How can a small protein grip a surface that mixes oily side chains with hydroxyls, exposed backbone and positive charges? It must cover the nonpolar patches while finding partners for any polar groups it takes out of water. Here that surface belongs to a PIN domain-containing protein from Cystobacterineae, and the binder is a 67-residue minibinder.

Target sequence: MLTSTFKSVLDACVLFPFSLRDTLLRAAHAGHYQPYWSAQILEEMRRNLVSTATTTEERARSLIAQMQKAFPNALVTGHESLVPDLRNHEGDRHVVAVALHAHAQVIVTSNLKHFRAKDLPRGIEAQHPDEFLVNLFDLDPSRMMALLKKQTAALKRPPMELPQLLDGLAKTVPAFAQLIREELGD

Starting binder: MKLTKEQFKELRKKAKEKFLKENPDKTEDDFDYNYEQLGDDLYDIAFEEGEGLSFEEILEKVLEKLK

Modelled complex:
Amino acid sequence: MLTSTFKSVLDACVLFPFSLRDTLLRAAHAGHYQPYWSAQILEEMRRNLVSTATTTEERARSLIAQMQKAFPNALVTGHESLVPDLRNHEGDRHVVAVALHAHAQVIVTSNLKHFRAKDLPRGIEAQHPDEFLVNLFDLDPSRMMALLKKQTAALKRPPMELPQLLDGLAKTVPAFAQLIREELGD
Amino acid sequence: MKLTKEQFKELRKKAKEKFLKENPDKTEDDFDYNYEQLGDDLYDIAFEEGEGLSFEEILEKVLEKLK
Repeated sequence: MLTSTFKSVLDACVLFPFSLRDTLLRAAHAGHYQPYWSAQILEEMRRNLVSTATTTEERARSLIAQMQKAFPNALVTGHESLVPDLRNHEGDRHVVAVALHAHAQVIVTSNLKHFRAKDLPRGIEAQHPDEFLVNLFDLDPSRMMALLKKQTAALKRPPMELPQLLDGLAKTVPAFAQLIREELGD
Repeated sequence: MKLTKEQFKELRKKAKEKFLKENPDKTEDDFDYNYEQLGDDLYDIAFEEGEGLSFEEILEKVLEKLK
């Protein structure tokens, strides 16, 4: 096995919360893993953000454009023919098809009940984003700490310190947020 | 009750008003940041838990998540 950056599909639900999305994408940009998605995953993200009044149509489309520019190799196409052979929850089979087509090992999703291990192809597992980020931290703690400090420094509206960023992350990834607090000596 | 797109806009507006009233030391940017963390919780409250709840009851659940 080559020691290359491993491949993960980001399900739409982990892209919906702002701080979680930002942390996951910054980790990918820093080379902790290779992210993958499809047009359908991005559309599910856009639709959810807009329909719940979480953001505007214009901002959601700008976000998609920025993600595609930052990660030009993340977009998977041609996977749809794999969907009929899959056995997990019908509405999420397209996500597993992306993982198969990209040869990804991990699907990052908060909706684990739709990705039960017994229903997934060999070599593909689903991880909650909390577990995923804890695993990334365990592989390189100092690099993840540096990433979070950079992320905090980039936030301007509102400006915040790392503890406030962790409060936001704790809403979706509480074990990761607590792990970081403990690393800071809190 | 399944919220329409317009009812989600009204939900956010009223959540902001109550959040800022209950947190006078915080700004609209603080509210926007916290609201944008909710993710699937918004759908869970609005569609799964919100079946049979009034708009005001849904609003209260959202405000609890914003604490």

All structures and outcomes here are computed, so experiments might tell a different story. Each mutant is made from the incumbent, the best design so far, and compared with it. Swaps always refer to binder residues.

## Mutant 1: position 39

Does Gly39Trp make a worse binder than the starting design?

Yes, it is predicted to bind worse. This loop glycine only grazes target Phe16 and Pro17, and the mutant cannot be placed reliably. The loop may lack room for tryptophan or need glycine's flexibility.

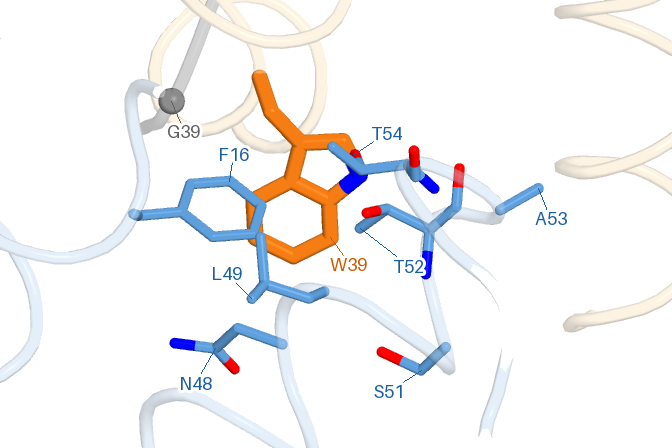
Gly39Trp overlaid on the earlier pose near target Phe16 and Thr52, with the old residue gray, the new one orange and the target blue. The close-ups each come from a single predicted structure, whose polar contacts are dashed; only those that persist from model to model count as bonds in the text.

## Mutant 2: positions 5 and 30

Is binding tighter, looser or the same with Lys5Phe + Asp30Met?

Far looser, by prediction. Binder Lys5 in helix 1 brushes target Val50 and Ser51, while Asp30 in helix 2 brushes target Pro158. Such faint contacts do not explain why no dependable pose remains.

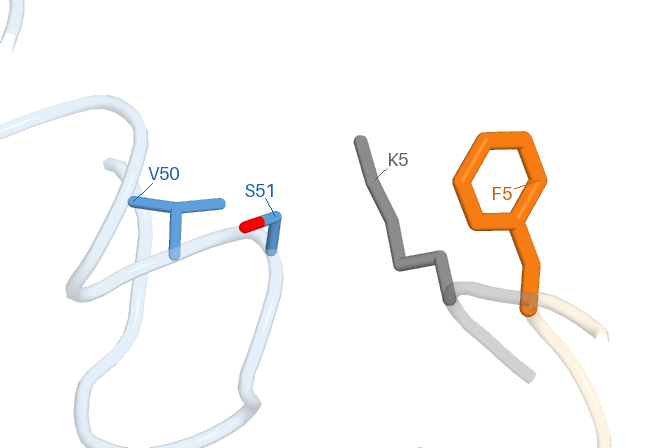
Lys5Phe on the earlier pose, beside target Val50 and Ser51.

## Mutant 3: positions 29 and 37

Gain, loss or no change from Asp29Tyr + Gln37Arg?

A large predicted loss, with an uncertain pose. In binder helix 2, Asp29 forms a salt bridge with target Arg157, and Gln37 hydrogen-bonds to target Ser19. Tyrosine removes the negative charge, and arginine brings a positive one near target Lys171. Either could hurt.

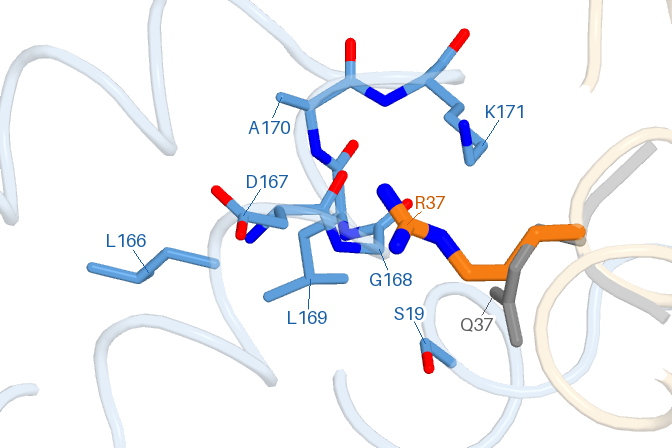
Gln37Arg on the earlier pose, near target Ser19 and Lys171.

## Mutant 4: positions 12 and 39

Does Arg12His + Gly39Lys bind worse than the incumbent?

Yes, far worse in the model, which settles on no clear pose. Arg12 in binder helix 1 hydrogen-bonds to the backbone of target Ala53 and Thr54. Histidine may fall short of it, but losing the loop glycine could also contribute.

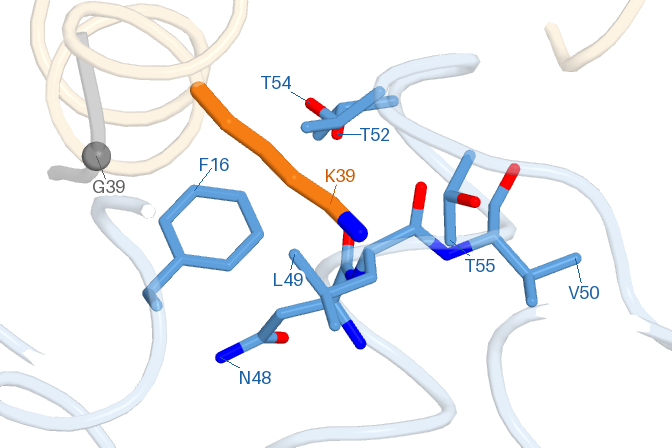
Gly39Lys on the earlier pose, near target Phe16 and Thr54.

## Mutant 5: position 29

What is the verdict on Asp29Ser: tighter, looser or the same?

Looser, as computed, and the placement is doubtful. The binder's aspartate lies against target Arg157 and Pro158. Serine stays polar but cannot form the salt bridge, suggesting that polarity alone is insufficient.

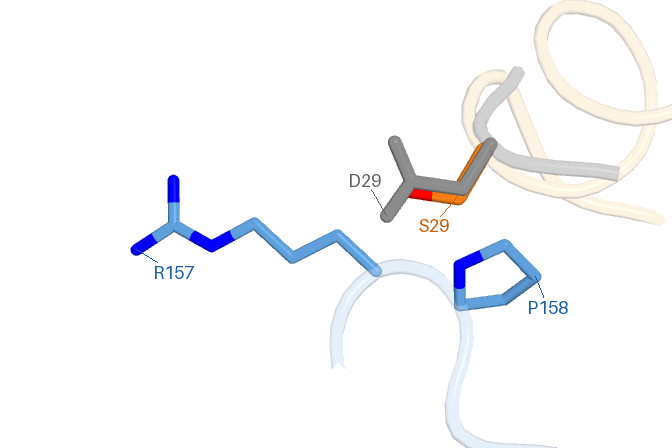
Asp29Ser beside target Arg157 and Pro158.

## Mutant 6: positions 8 and 30

Does Phe8Trp + Asp30Gly bring a gain, a loss or no change?

A large modelled loss, without a trustworthy pose. Phe8 in binder helix 1 rests on target Thr52, where a bigger ring may not fit. Glycine could also destabilize helix 2, and the two effects cannot be separated.

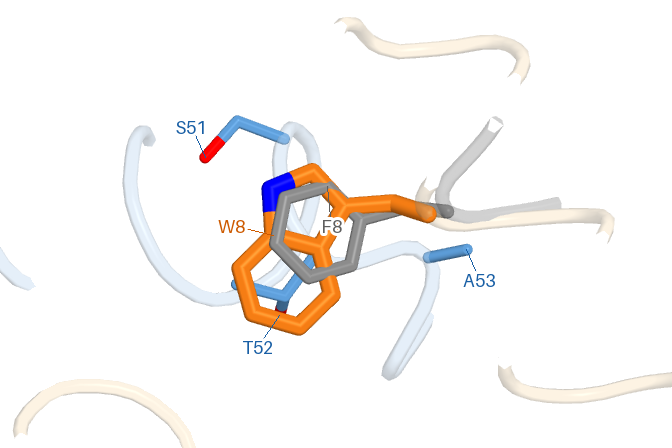
Phe8Trp beside target Ser51, Thr52 and Ala53.

## Mutant 7: positions 12 and 67

Is the binder worse after Arg12Tyr + Lys67Glu?

Yes, predicted binding is far worse and the pose unresolved. Tyrosine probably cannot reproduce arginine's hydrogen bonds to the target backbone. The binder's terminal Lys67 bonds to target Lys171 through its own backbone, so that contact says little about the charge reversal.

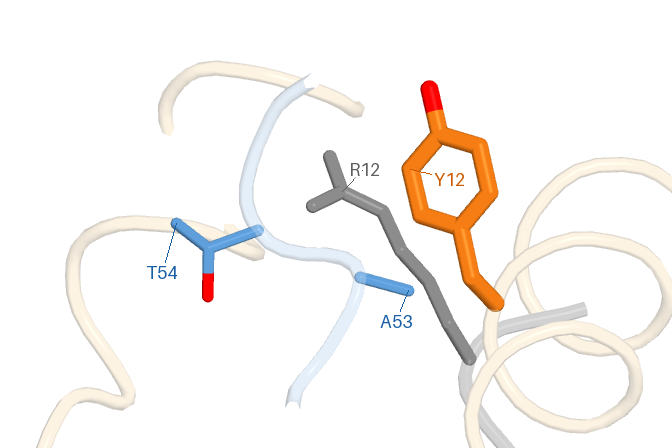
Arg12Tyr beside target Ala53 and Thr54.

## Mutant 8: positions 33 and 36

Tighter, looser or unchanged with Tyr33Met + Glu36Phe?

Much looser, the model predicts, with no convincing placement. In binder helix 2, Tyr33 nestles against target Phe18, Pro158 and Met160 and hydrogen-bonds to Ser19. Binder Glu36 touches target Thr54 and pairs backbone to backbone with Phe18. Losing tyrosine's ring and hydroxyl is a plausible cause, though neither swap is tested alone.

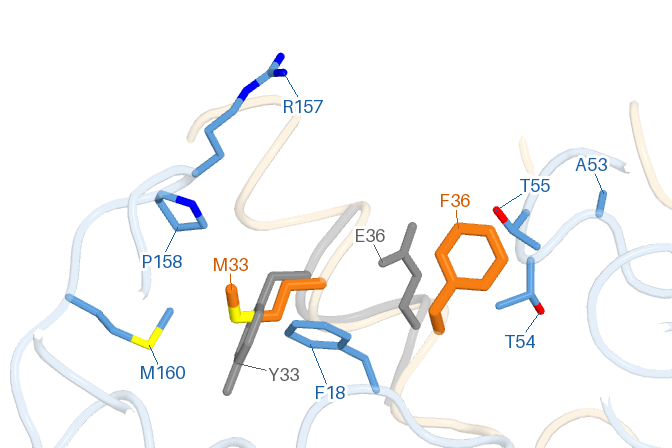
Tyr33Met + Glu36Phe on the earlier pose, near target Phe18, Thr54 and Met160.

## Mutant 9: position 29

Is Asp29Ile a gain, a loss or neither?

A computed loss, again with an unreliable pose. Nonpolar isoleucine, like polar serine, cannot pair with target Arg157, which points to the missing carboxylate as their shared problem.

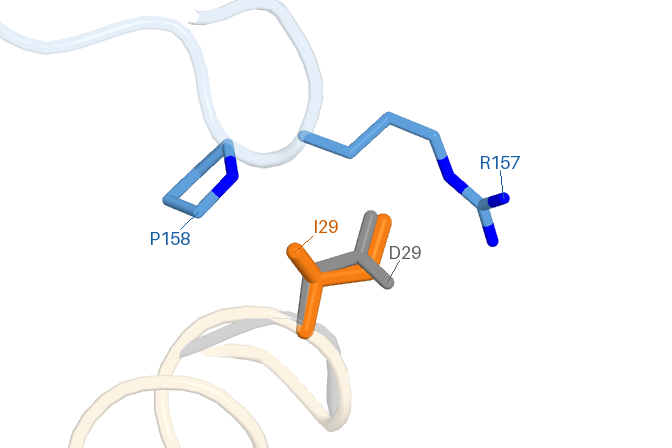
Asp29Ile beside target Arg157 and Pro158.

## Mutant 10: positions 8 and 40

Does Phe8Ala + Asp40Met bind worse than the incumbent?

No, it is predicted to bind far better and becomes the incumbent. In binder helix 3, Asp40 only skims target Cys13, Phe16 and Ser110, whereas methionine packs against Phe16, plausibly a better partner for an oily ring.

Binder Ala8 still touches target Thr52, and binder Phe47 now reaches target Ser51 and Thr52, perhaps using the vacated space. Binder Gln37 loses its contact with target Lys171. Neither swap can take sole credit.

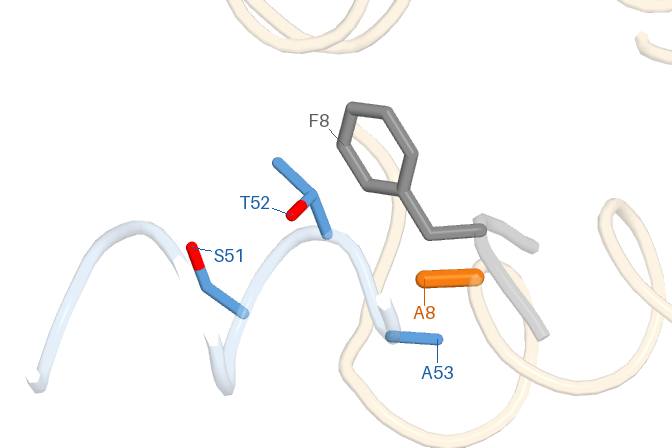
Phe8Ala beside target Ser51, Thr52 and Ala53.

## Mutant 11: position 37

Does Gln37Asn leave binding tighter, looser or the same?

Tighter in the prediction, so the swap is carried forward. Asparagine keeps the hydrogen bonds to the backbone and side chain of target Ser19 and adds packing against it. An amide one carbon shorter seems to fit more snugly.

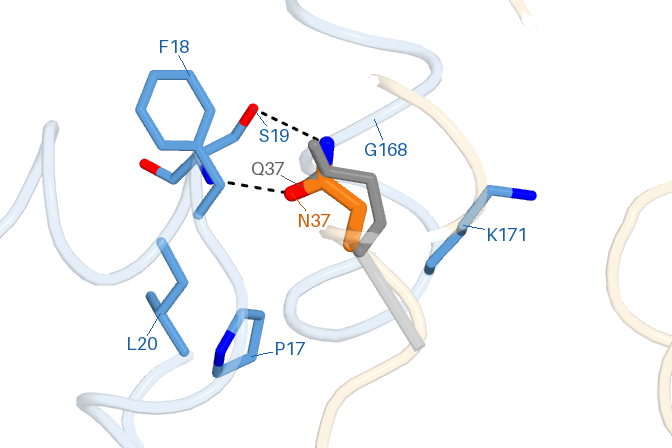
Gln37Asn near target Ser19, Gly168 and Lys171.

## Mutant 12: positions 35 and 37

Gain, loss or no change from Tyr35Phe + Asn37Ile?

A large loss in modelled binding. In helix 2, binder residue 35 goes from grazing target Thr52 and Ala53 to resting on Thr54. Isoleucine meets target Phe18 and Met160 but gives up the hydrogen bonds to Ser19.

The pose shifts, and although some contacts appear elsewhere, binder Tyr33 also loses its bond to Ser19 and binder Asp29 leaves target Arg157 and Pro158. The lost amide is the likelier cause, though it is not isolated.

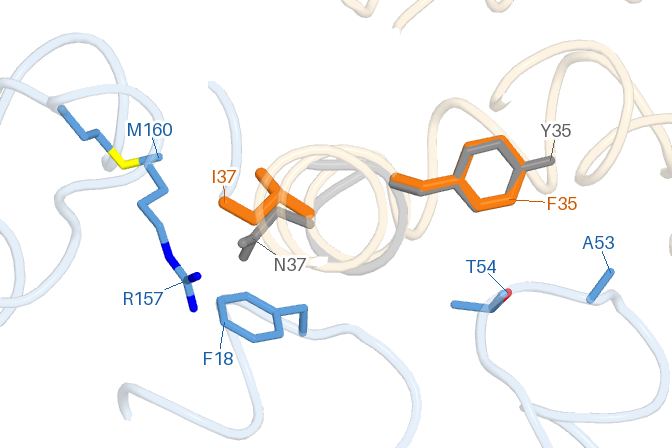
Tyr35Phe + Asn37Ile near target Phe18, Thr54 and Met160, with the old binder overlaid on the new pose.

## Mutant 13: position 12

Is the binder worse after Arg12Lys?

No, it is expected to bind about the same, and the incumbent keeps arginine. Lysine, also a long, positive hydrogen-bond donor, preserves the bonds to the backbone of target Ala53 and Thr54.

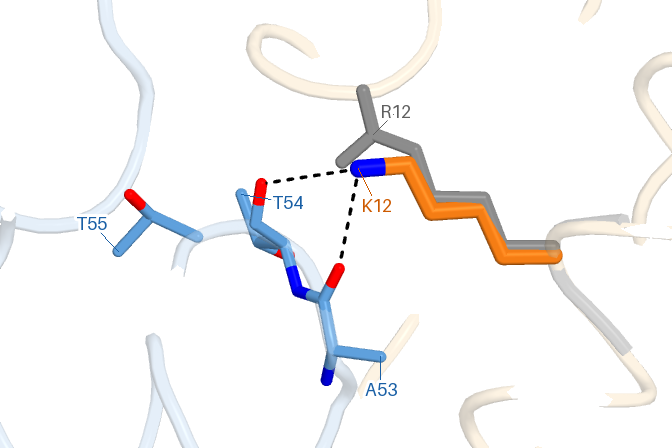
Arg12Lys beside target Ala53, Thr54 and Thr55.

## Mutant 14: position 12

What is the verdict on Arg12His: tighter, looser or the same?

Far looser, as modelled. Histidine touches target Ala53 but makes neither backbone hydrogen bond. Set beside lysine, this suggests that the position needs reach, and perhaps charge, to engage the target's carbonyls.

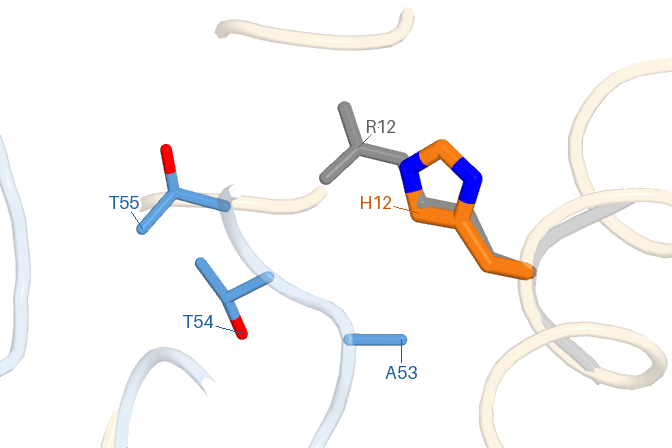
Arg12His beside target Ala53, Thr54 and Thr55.

## Mutant 15: position 8

Does Ala8His bring a gain, a loss or no change?

A predicted loss. Histidine contacts target Ser51 as well as Thr52, but binder Tyr43 comes off Thr52 and binder Phe47 comes off Ser51. The ring apparently gains its contact at its neighbors' expense.

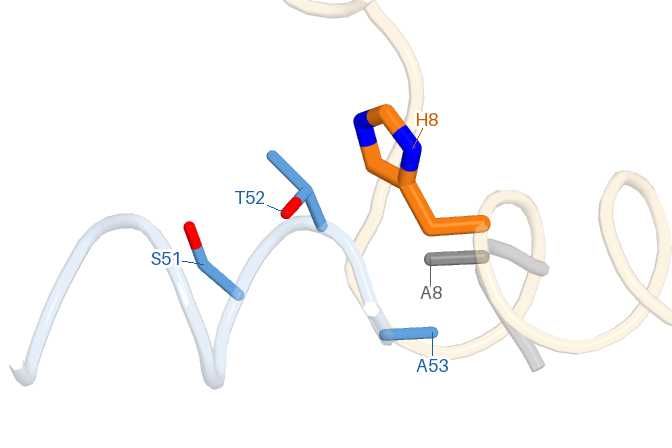
Ala8His beside target Ser51, Thr52 and Ala53.

## Mutant 16: position 40

Does Met40Ile bind worse than the incumbent?

Yes, computed binding is worse. In the incumbent, methionine lies against both Cys13 and Phe16 of the target, while isoleucine keeps only Phe16. Both are nonpolar, so methionine's longer, unbranched chain probably makes the difference.

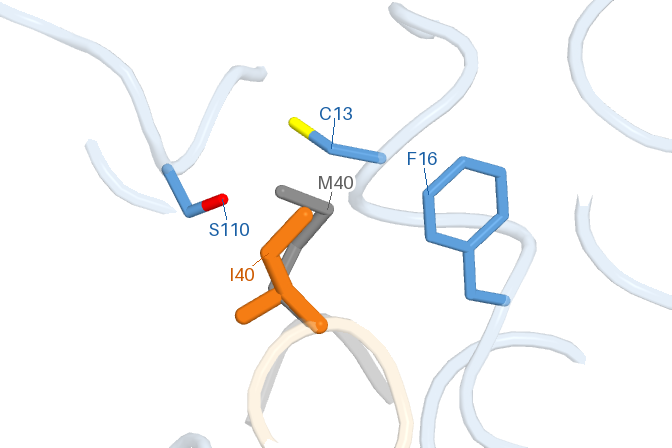
Met40Ile near target Cys13, Phe16 and Ser110.

## Mutant 17: position 46

Tighter, looser or unchanged with Ala46Leu?

Tighter, by prediction, and the swap is kept. Ala46 in binder helix 3 has no steady target contact, whereas leucine reaches target Thr52, likely extending the nonpolar cover around it. Binder Tyr35 also gains a hydrogen bond to that threonine's backbone and packs against target Thr54.

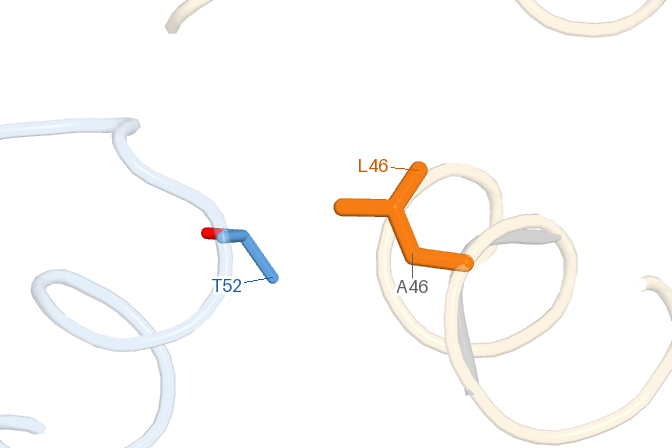
Ala46Leu beside target Thr52.

## What this target wants

The best design carries Phe8Ala + Gln37Asn + Asp40Met + Ala46Leu. It is predicted to bind far better than the start, with a confidently modelled interface.

Final binder: MKLTKEQAKELRKKAKEKFLKENPDKTEDDFDYNYENLGMDLYDILFEEGEGLSFEEILEKVLEKLK

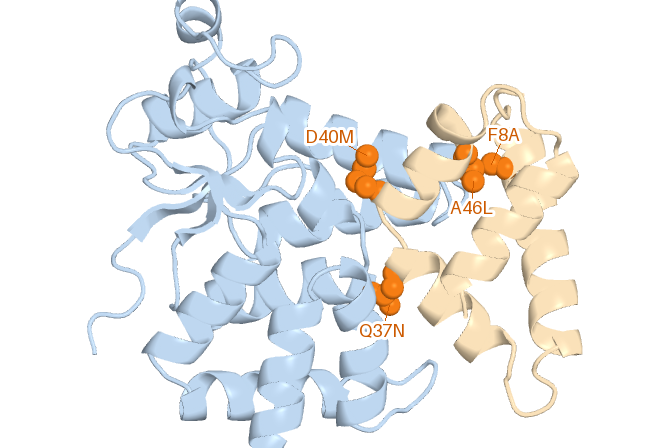
The final complex, with the target pale blue, the binder pale orange and side chains that differ from the start as orange spheres.

The predictions favor nonpolar cover from binder helix 3. Leu42, Tyr43, Leu46 and Phe47 gather around target Thr52, and a small residue at binder position 8 appears to leave them room. At position 40, a long, flexible methionine suits target Cys13 and Phe16.

They also favor polar groups of matching length: arginine or lysine at binder position 12 for the backbone of target Ala53 and Thr54, and asparagine at 37 for target Ser19. Binder Tyr33 shares that serine while covering target Phe18, Pro158 and Met160, and binder Glu36 supplies a backbone pairing with Phe18. Aspartate is preferred at 29, beside target Arg157, although the final model shows packing there without the salt bridge.

The predictions disfavor rings at binder positions 8 and 12, isoleucine at 40, neutral replacements for Asp29 and bulk in place of Gly39. Less directly, since the evidence comes from paired swaps, they warn against trading the hydrogen bonds to target Ser19 for oily contact.